# Mutations at the interface between a nanobody and Csm2

A phenylalanine near the end of the last helix of the target lies where the loops and framework of a designed nanobody converge. The target was the CRISPR system Cms protein Csm2 from Haliscomenobacteraceae, and the site was almost entirely helical. Every structure described here, and every gain, loss or lack of change, was computed rather than measured.

Target sequence: MKPEDLNFDTIQAQELNQLAKDSASTFVQKDRLKTHQLRNVFSAIEKMRTLYKQAQRERDEAKKAKKMEDLKMQLIFLKPKIAYAAGRQRSVRYNFFPLVEAAVDAVDNAKDEDGAYQKFFALMESVVGYHKFFEAGK

Starting nanobody: QVKLEESGGGLVQAGGSLRLSCAASGRTSSLTLMGWFRQTPGKERELVAAIINSLLVTHYADSVKGRFTISRDNAKSTVYLQMNSLKPEDTAVYYCAATSLNEDGIYWGPGTQVTVSS

Co-folded model of the target and the binder:
């Protein structure tokens, strides 16, 4: 599966896992992308994940809607945050930035917003986890 | 902060089985990927198996596929490695490992020795 084919309404767990593995392998083997280069991006994604979990626990509909609005804003700003890193570092530009760009677009295009965020975070967590594991081992 | 502790290592004859356990404690809700590495003296660490906590999908090294099974206790932050049909070349120190988005690097356990005699 290529990142541009990503569809959060249809993707299954095994497909998501395979995309994460293939992406992480490419980052390590071809792009020479080190996980420490992405620290600010990982931090931004974790903040988004925390906000999403807080929104899901929120019982007041107006407060929940506000948290989801804030989450959408952080999703939108994720692209320029990574684009800045990609402009400075070729290893980020080759495949990591296109992957995140495709994932952000897949959230925007999905019919099931909650399901799309869950798959977005599962994908990002999996990619980061495999990237670190493949960087640490042969 | 996360702490990992392995158990279940030991001496076993070729063809035998062992089950390794890894208990995670501390701020475990931030963990994303857990897995097992192994290392023999003078060689680089090898990723053996991994499991994605949120999806319960798995990865295996080619050398262990079909013989080893990684699994997770949904109620606890504990992962297991069932090692069947063990071979002398599986002899190594096995390390539990875990990742999170918030921390650089990998959380490592202290390791547990697995020795497979011919």

Residues are numbered sequentially along each chain, not by an antibody scheme. In the starting model that phenylalanine, F133, was surrounded by binder residues including L33, F37, L47, A50 and A97. CDR2 lay across target N17 and Y130, while CDR3 reached target K132, E46 and R39. Each trial was made from the best design so far, called the parent.

## 1. V57->Y/H59->S/I106->K

The main point about V57->Y/H59->S/I106->K is that it greatly weakened the predicted interaction. In the parent, CDR2 residue V57 rested on target A13 and N17, and H59 on target K21, Y130 and F134. In CDR3, I106 met target K132 and F133. The variant could not be placed reliably. A lysine beside target K132 may have been repelled, but no single mutation could be blamed.

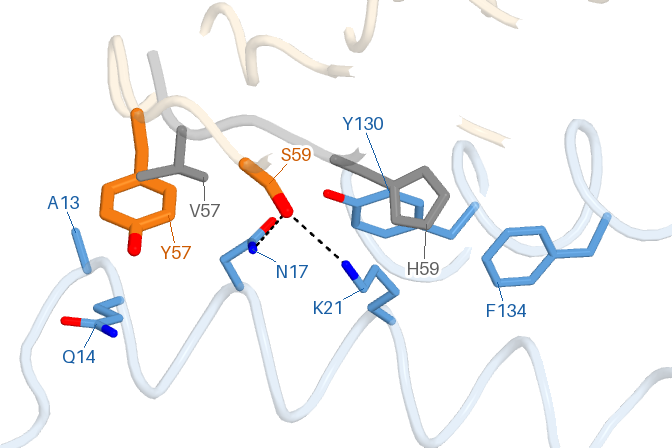
V57->Y/H59->S near target A13, N17, K21, Y130 and F134, with old side chains in gray, new ones in orange and target residues in blue. Each close-up shows one of several predicted models, with close polar atoms joined by dashes; the description keeps to bonds found in a majority of the models.

## 2. I52->L

I52->L likely made the nanobody a tighter binder than the parent. This CDR2 side chain had touched target N17, S126 and Y130; as leucine it lay against S126 and E125. Leucine is equally hydrophobic but branches farther from the backbone, which may have suited the surface of the helix better. The mutation was carried forward.

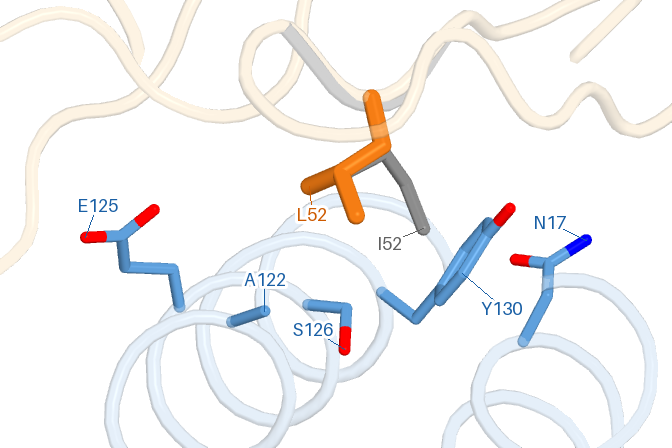
I52->L among target N17, A122, E125, S126 and Y130.

## 3. L33->Y

The binder bearing L33->Y was predicted to hold the target less well than the parent. The CDR1 leucine had covered target G129, Y130 and F133. Tyrosine gave up Y130, reached V128 and K132, and hydrogen-bonded to the backbone of E125. Despite some gains elsewhere, binder T32 lost target E125 and binder L55 lost target A13 and L16, suggesting that the larger ring displaced its neighbours.

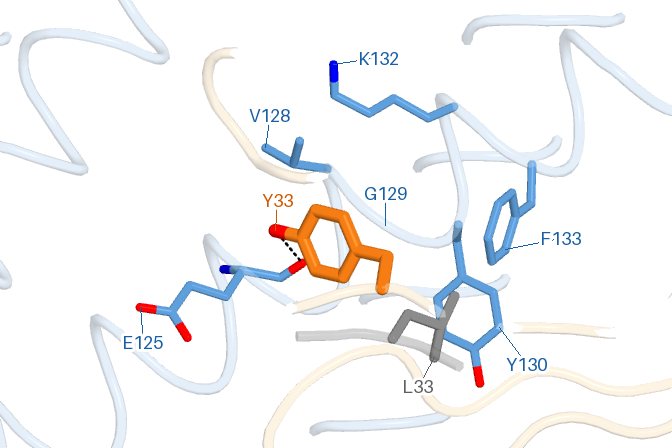
L33->Y beside target E125, V128, G129, Y130, K132 and F133.

## 4. T32->I/L101->F

The net effect of T32->I/L101->F was to leave the predicted interaction about the same. In CDR1, I32 added target V128 and G129 to the existing contact with E125. In CDR3, F101 kept the leucine's contacts with target I45, E46 and V128 and extended to F42, R49, M124 and E125. Losses at binder L55, T99 and I106 may have offset these gains. The parent was retained.

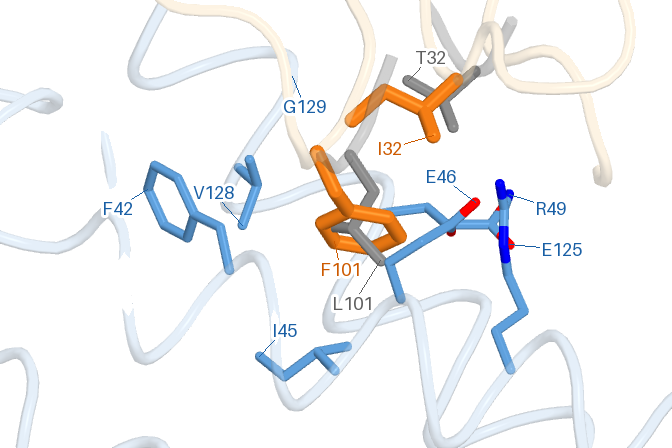
T32->I/L101->F with target F42, I45, E46, R49, E125, V128 and G129.

## 5. S54->D

S54->D likely produced a much looser binder than the parent. The CDR2 serine had only grazed target A122 and E125. Aspartate placed a negative charge close to that glutamate, making repulsion the probable cause. A backbone hydrogen bond between framework R45 and target K138 also disappeared.

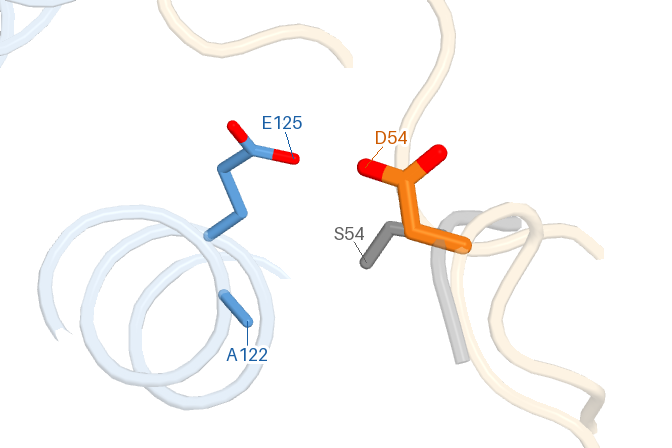
S54->D next to target A122 and E125.

## 6. T32->V/T58->D/A97->S

With T32->V/T58->D/A97->S, the nanobody was expected to bind less well than the parent. Binder residue 32 still touched target E125, residue 58 kept its backbone hydrogen bond to target N17, and residue 97 still met target F133. The contacts therefore did not explain the loss, although burying a serine hydroxyl against an aromatic ring could carry a cost.

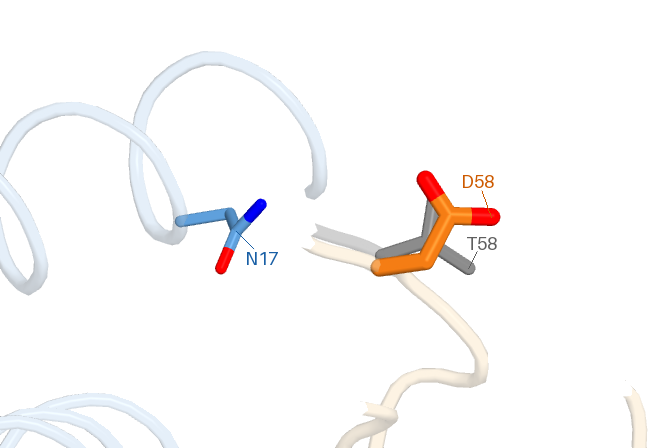
T58->D beside target N17.

## 7. G35->V/G105->I

The central finding for G35->V/G105->I was a sharp weakening of the modelled interaction. G35 in CDR1 had brushed target F133, and G105 in CDR3 had brushed target K132. No dependable arrangement of the complex emerged. Branched side chains may have lacked room or restricted the backbone where glycine had not, but their effects could not be separated.

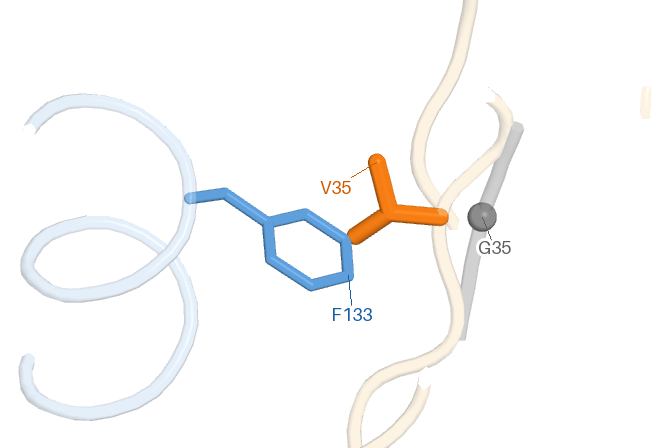
G35->V near target F133, with the variant superimposed on the parent's pose.

## 8. N53->G/L101->F

N53->G/L101->F likely tightened binding relative to the parent. Binder F101 again spread beyond the leucine's patch onto target F42, R49, M124 and E125, a broad surface plausibly suited to a ring, and binder T32 gained target V128. Residue 53 in CDR2 made no lasting contact before or after. Because L101->F had brought no net gain alongside T32->I, its benefit may depend on its partner, or the glycine may have eased the loop. Both mutations were carried forward.

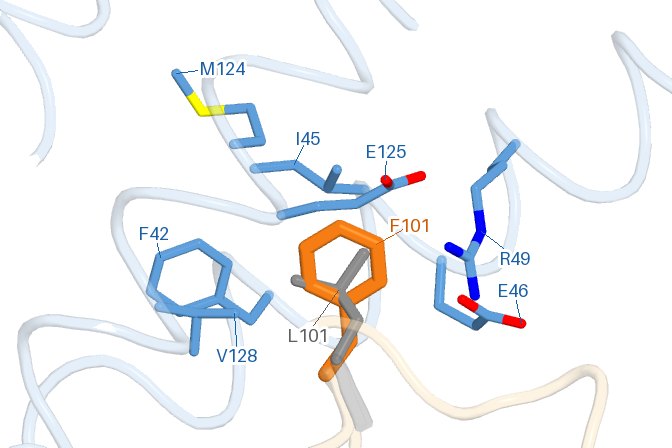
L101->F among target F42, I45, E46, R49, M124, E125 and V128.

## 9. H59->Y/I106->Y

The binder carrying H59->Y/I106->Y was predicted to adhere far less well than the parent. Binder H59 had lain against target K21 and Y130, and binder I106 against target K132 and F133. The variant's position was too uncertain to assign new contacts. Either tyrosine may have been too bulky for its site.

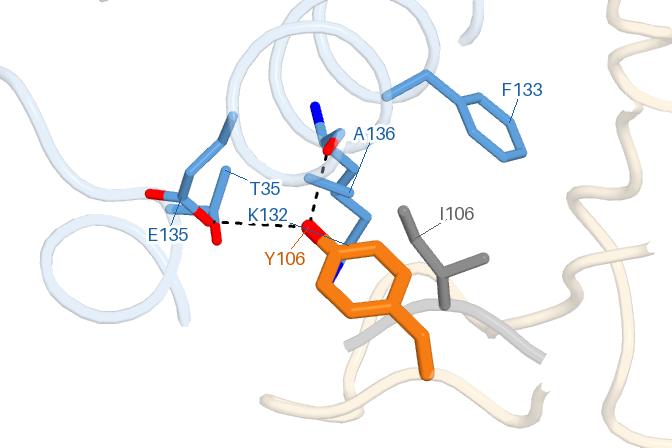
I106->Y near target T35, K132, F133, E135 and A136.

## 10. A50->E/V57->I

What stood out about A50->E/V57->I was that it severely weakened the computed interaction. In the parent's CDR2, A50 sat against target F133 and V57 against target A13 and N17. The variant had no trustworthy binding geometry. Replacing a methyl group with a long, charged side chain beside that ring was a plausible cause, though the isoleucine could also have contributed.

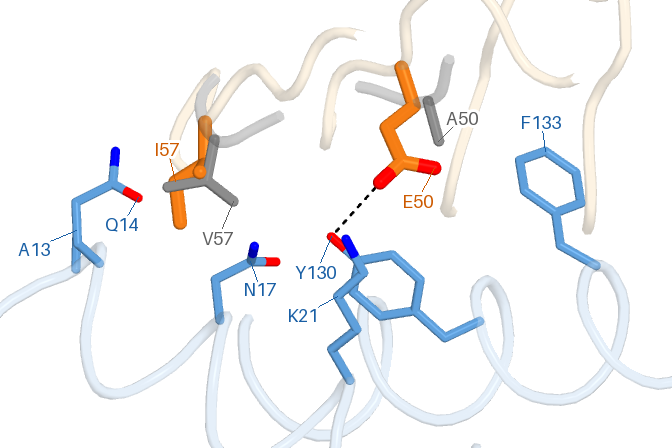
A50->E/V57->I with target A13, N17, K21, Y130 and F133.

## 11. S29->D

S29->D likely made the binder neither tighter nor looser than the parent. The CDR1 serine had made glancing contact with target R49 and K53, and the aspartate variant formed a backbone hydrogen bond to K53. At the edge of the interface, where water competes, such a bond may be worth little. The mutation was not kept.

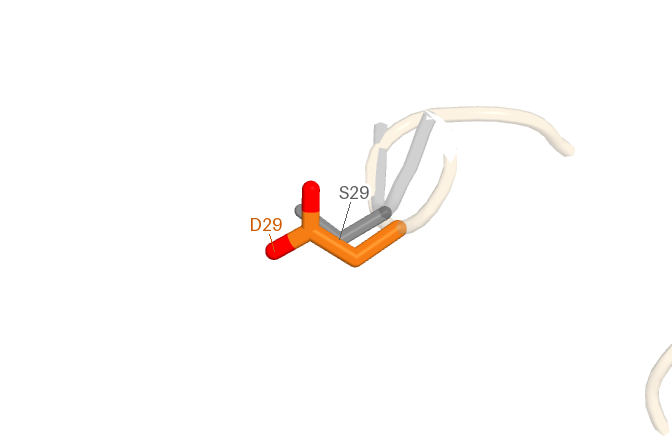
S29->D, with no target residue near enough to be drawn.

## 12. L31->M/V57->I/D104->S

The nanobody bearing L31->M/V57->I/D104->S was predicted to grip the target much more weakly than the parent. In CDR3, serine abolished the salt bridge from D104 to target R39. Binder I57 kept target N17 but lost A13, and binder M31 lost the leucine's faint contact with target R49. The missing charge pair offered one explanation, but V57->I had now appeared in two large losses.

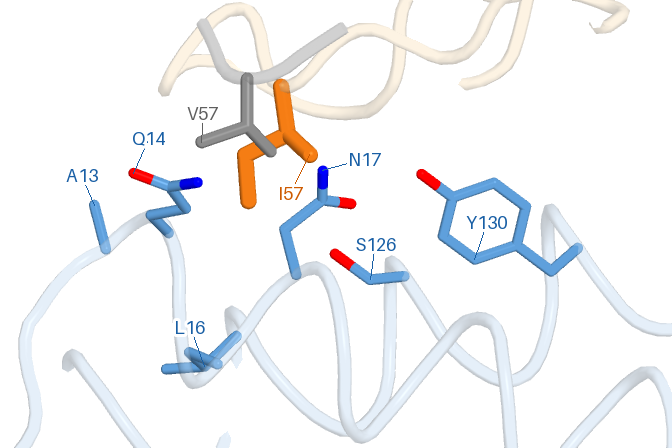
V57->I among target A13, Q14, L16, N17, S126 and Y130.

## 13. A50->K/D104->N

The key result for A50->K/D104->N was a far weaker predicted interaction. Binder K50 lay on target Y130, whereas alanine had met F133. Binder N104, similar to aspartate in shape but uncharged, lost the salt bridge to target R39 and only skimmed K132. New backbone hydrogen bonds to target R49 and E125 apparently did not compensate, and either mutation could have dominated.

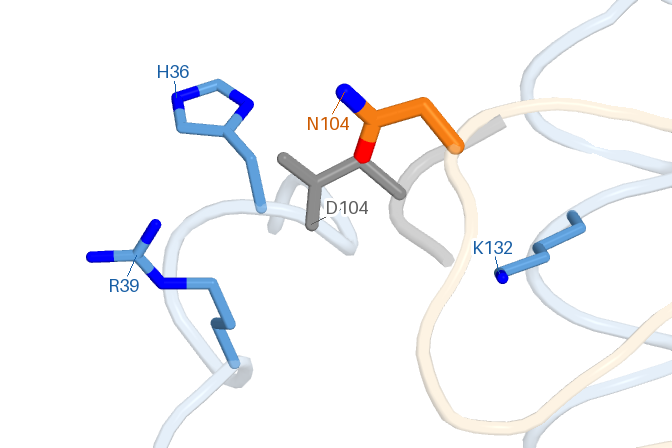
D104->N near target H36, R39 and K132.

## 14. L33->A/M34->N/E103->H

L33->A/M34->N/E103->H likely yielded a tighter binder than the parent. Binder A33 kept target F133 but released G129 and Y130, which binder L52 took up, while binder S54 gained a backbone hydrogen bond to target E125. In CDR1, residue 34 still scarcely reached target F133; in CDR3, residue 103 kept its backbone bond to target K132. The smaller alanine may have let CDR2 settle closer, though it was never tested alone. All three mutations were kept.

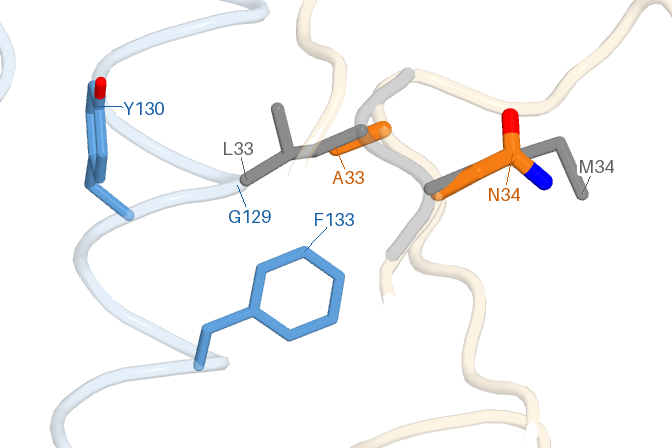
L33->A/M34->N beside target G129, Y130 and F133.

## 15. T32->I/G105->D/I106->P

The binder with T32->I/G105->D/I106->P was expected to hold the target about as well as the parent. Binder I32 added target V128 to its contact with E125, and binder D105 lost the glycine's marginal contact with target K132. Binder P106 kept target F133 and exchanged K132 for A136. This end of CDR3 thus seemed to tolerate some change, but the parent was retained.

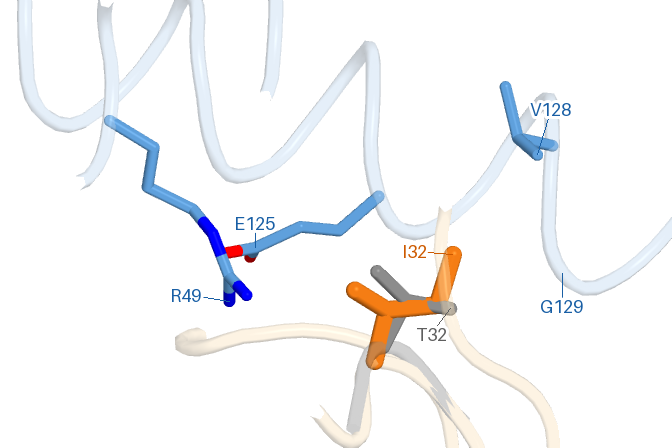
T32->I with target R49, E125, V128 and G129.

## The resulting design and the preferences of Csm2

The best design came from trial 14 and carried L33->A/M34->N/I52->L/N53->G/L101->F/E103->H. It was predicted to bind far better than the starting nanobody, and its interface was modelled with confidence.

Final nanobody: QVKLEESGGGLVQAGGSLRLSCAASGRTSSLTANGWFRQTPGKERELVAAILGSLLVTHYADSVKGRFTISRDNAKSTVYLQMNSLKPEDTAVYYCAATSFNHDGIYWGPGTQVTVSS

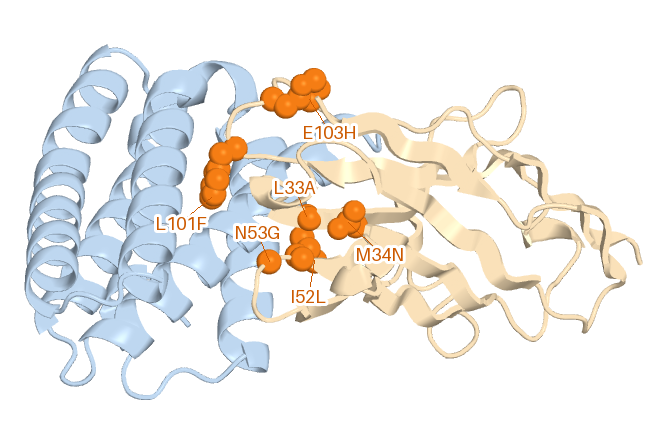
The final complex, with the target in pale blue, the binder in pale orange and side chains that differ from the start as orange spheres.

The predictions favored a nonpolar enclosure for target F133, with small side chains at binder positions 33, 50 and 97 beside framework F37 and L47. They favored leucine at binder position 52, the only improvement isolated by a single mutation, which finally lay over target S126, G129 and Y130. Phenylalanine at binder position 101 covered the patch around target F42, I45 and M124, although it improved the design only together with G53.

Among polar contacts, the favored designs kept an acidic D104 opposite target R39, a neutral S54 beside target E125, and backbone hydrogen bonds to target N17 and K132. The clearest things to avoid in the binder were a negative charge at 54 and a bulky ring at 33. Charge at 50, loss of the acid at 104, lysine or tyrosine at 106, and replacement of G35, V57 or H59 all accompanied large predicted losses, but only in combinations, so their individual costs remained uncertain.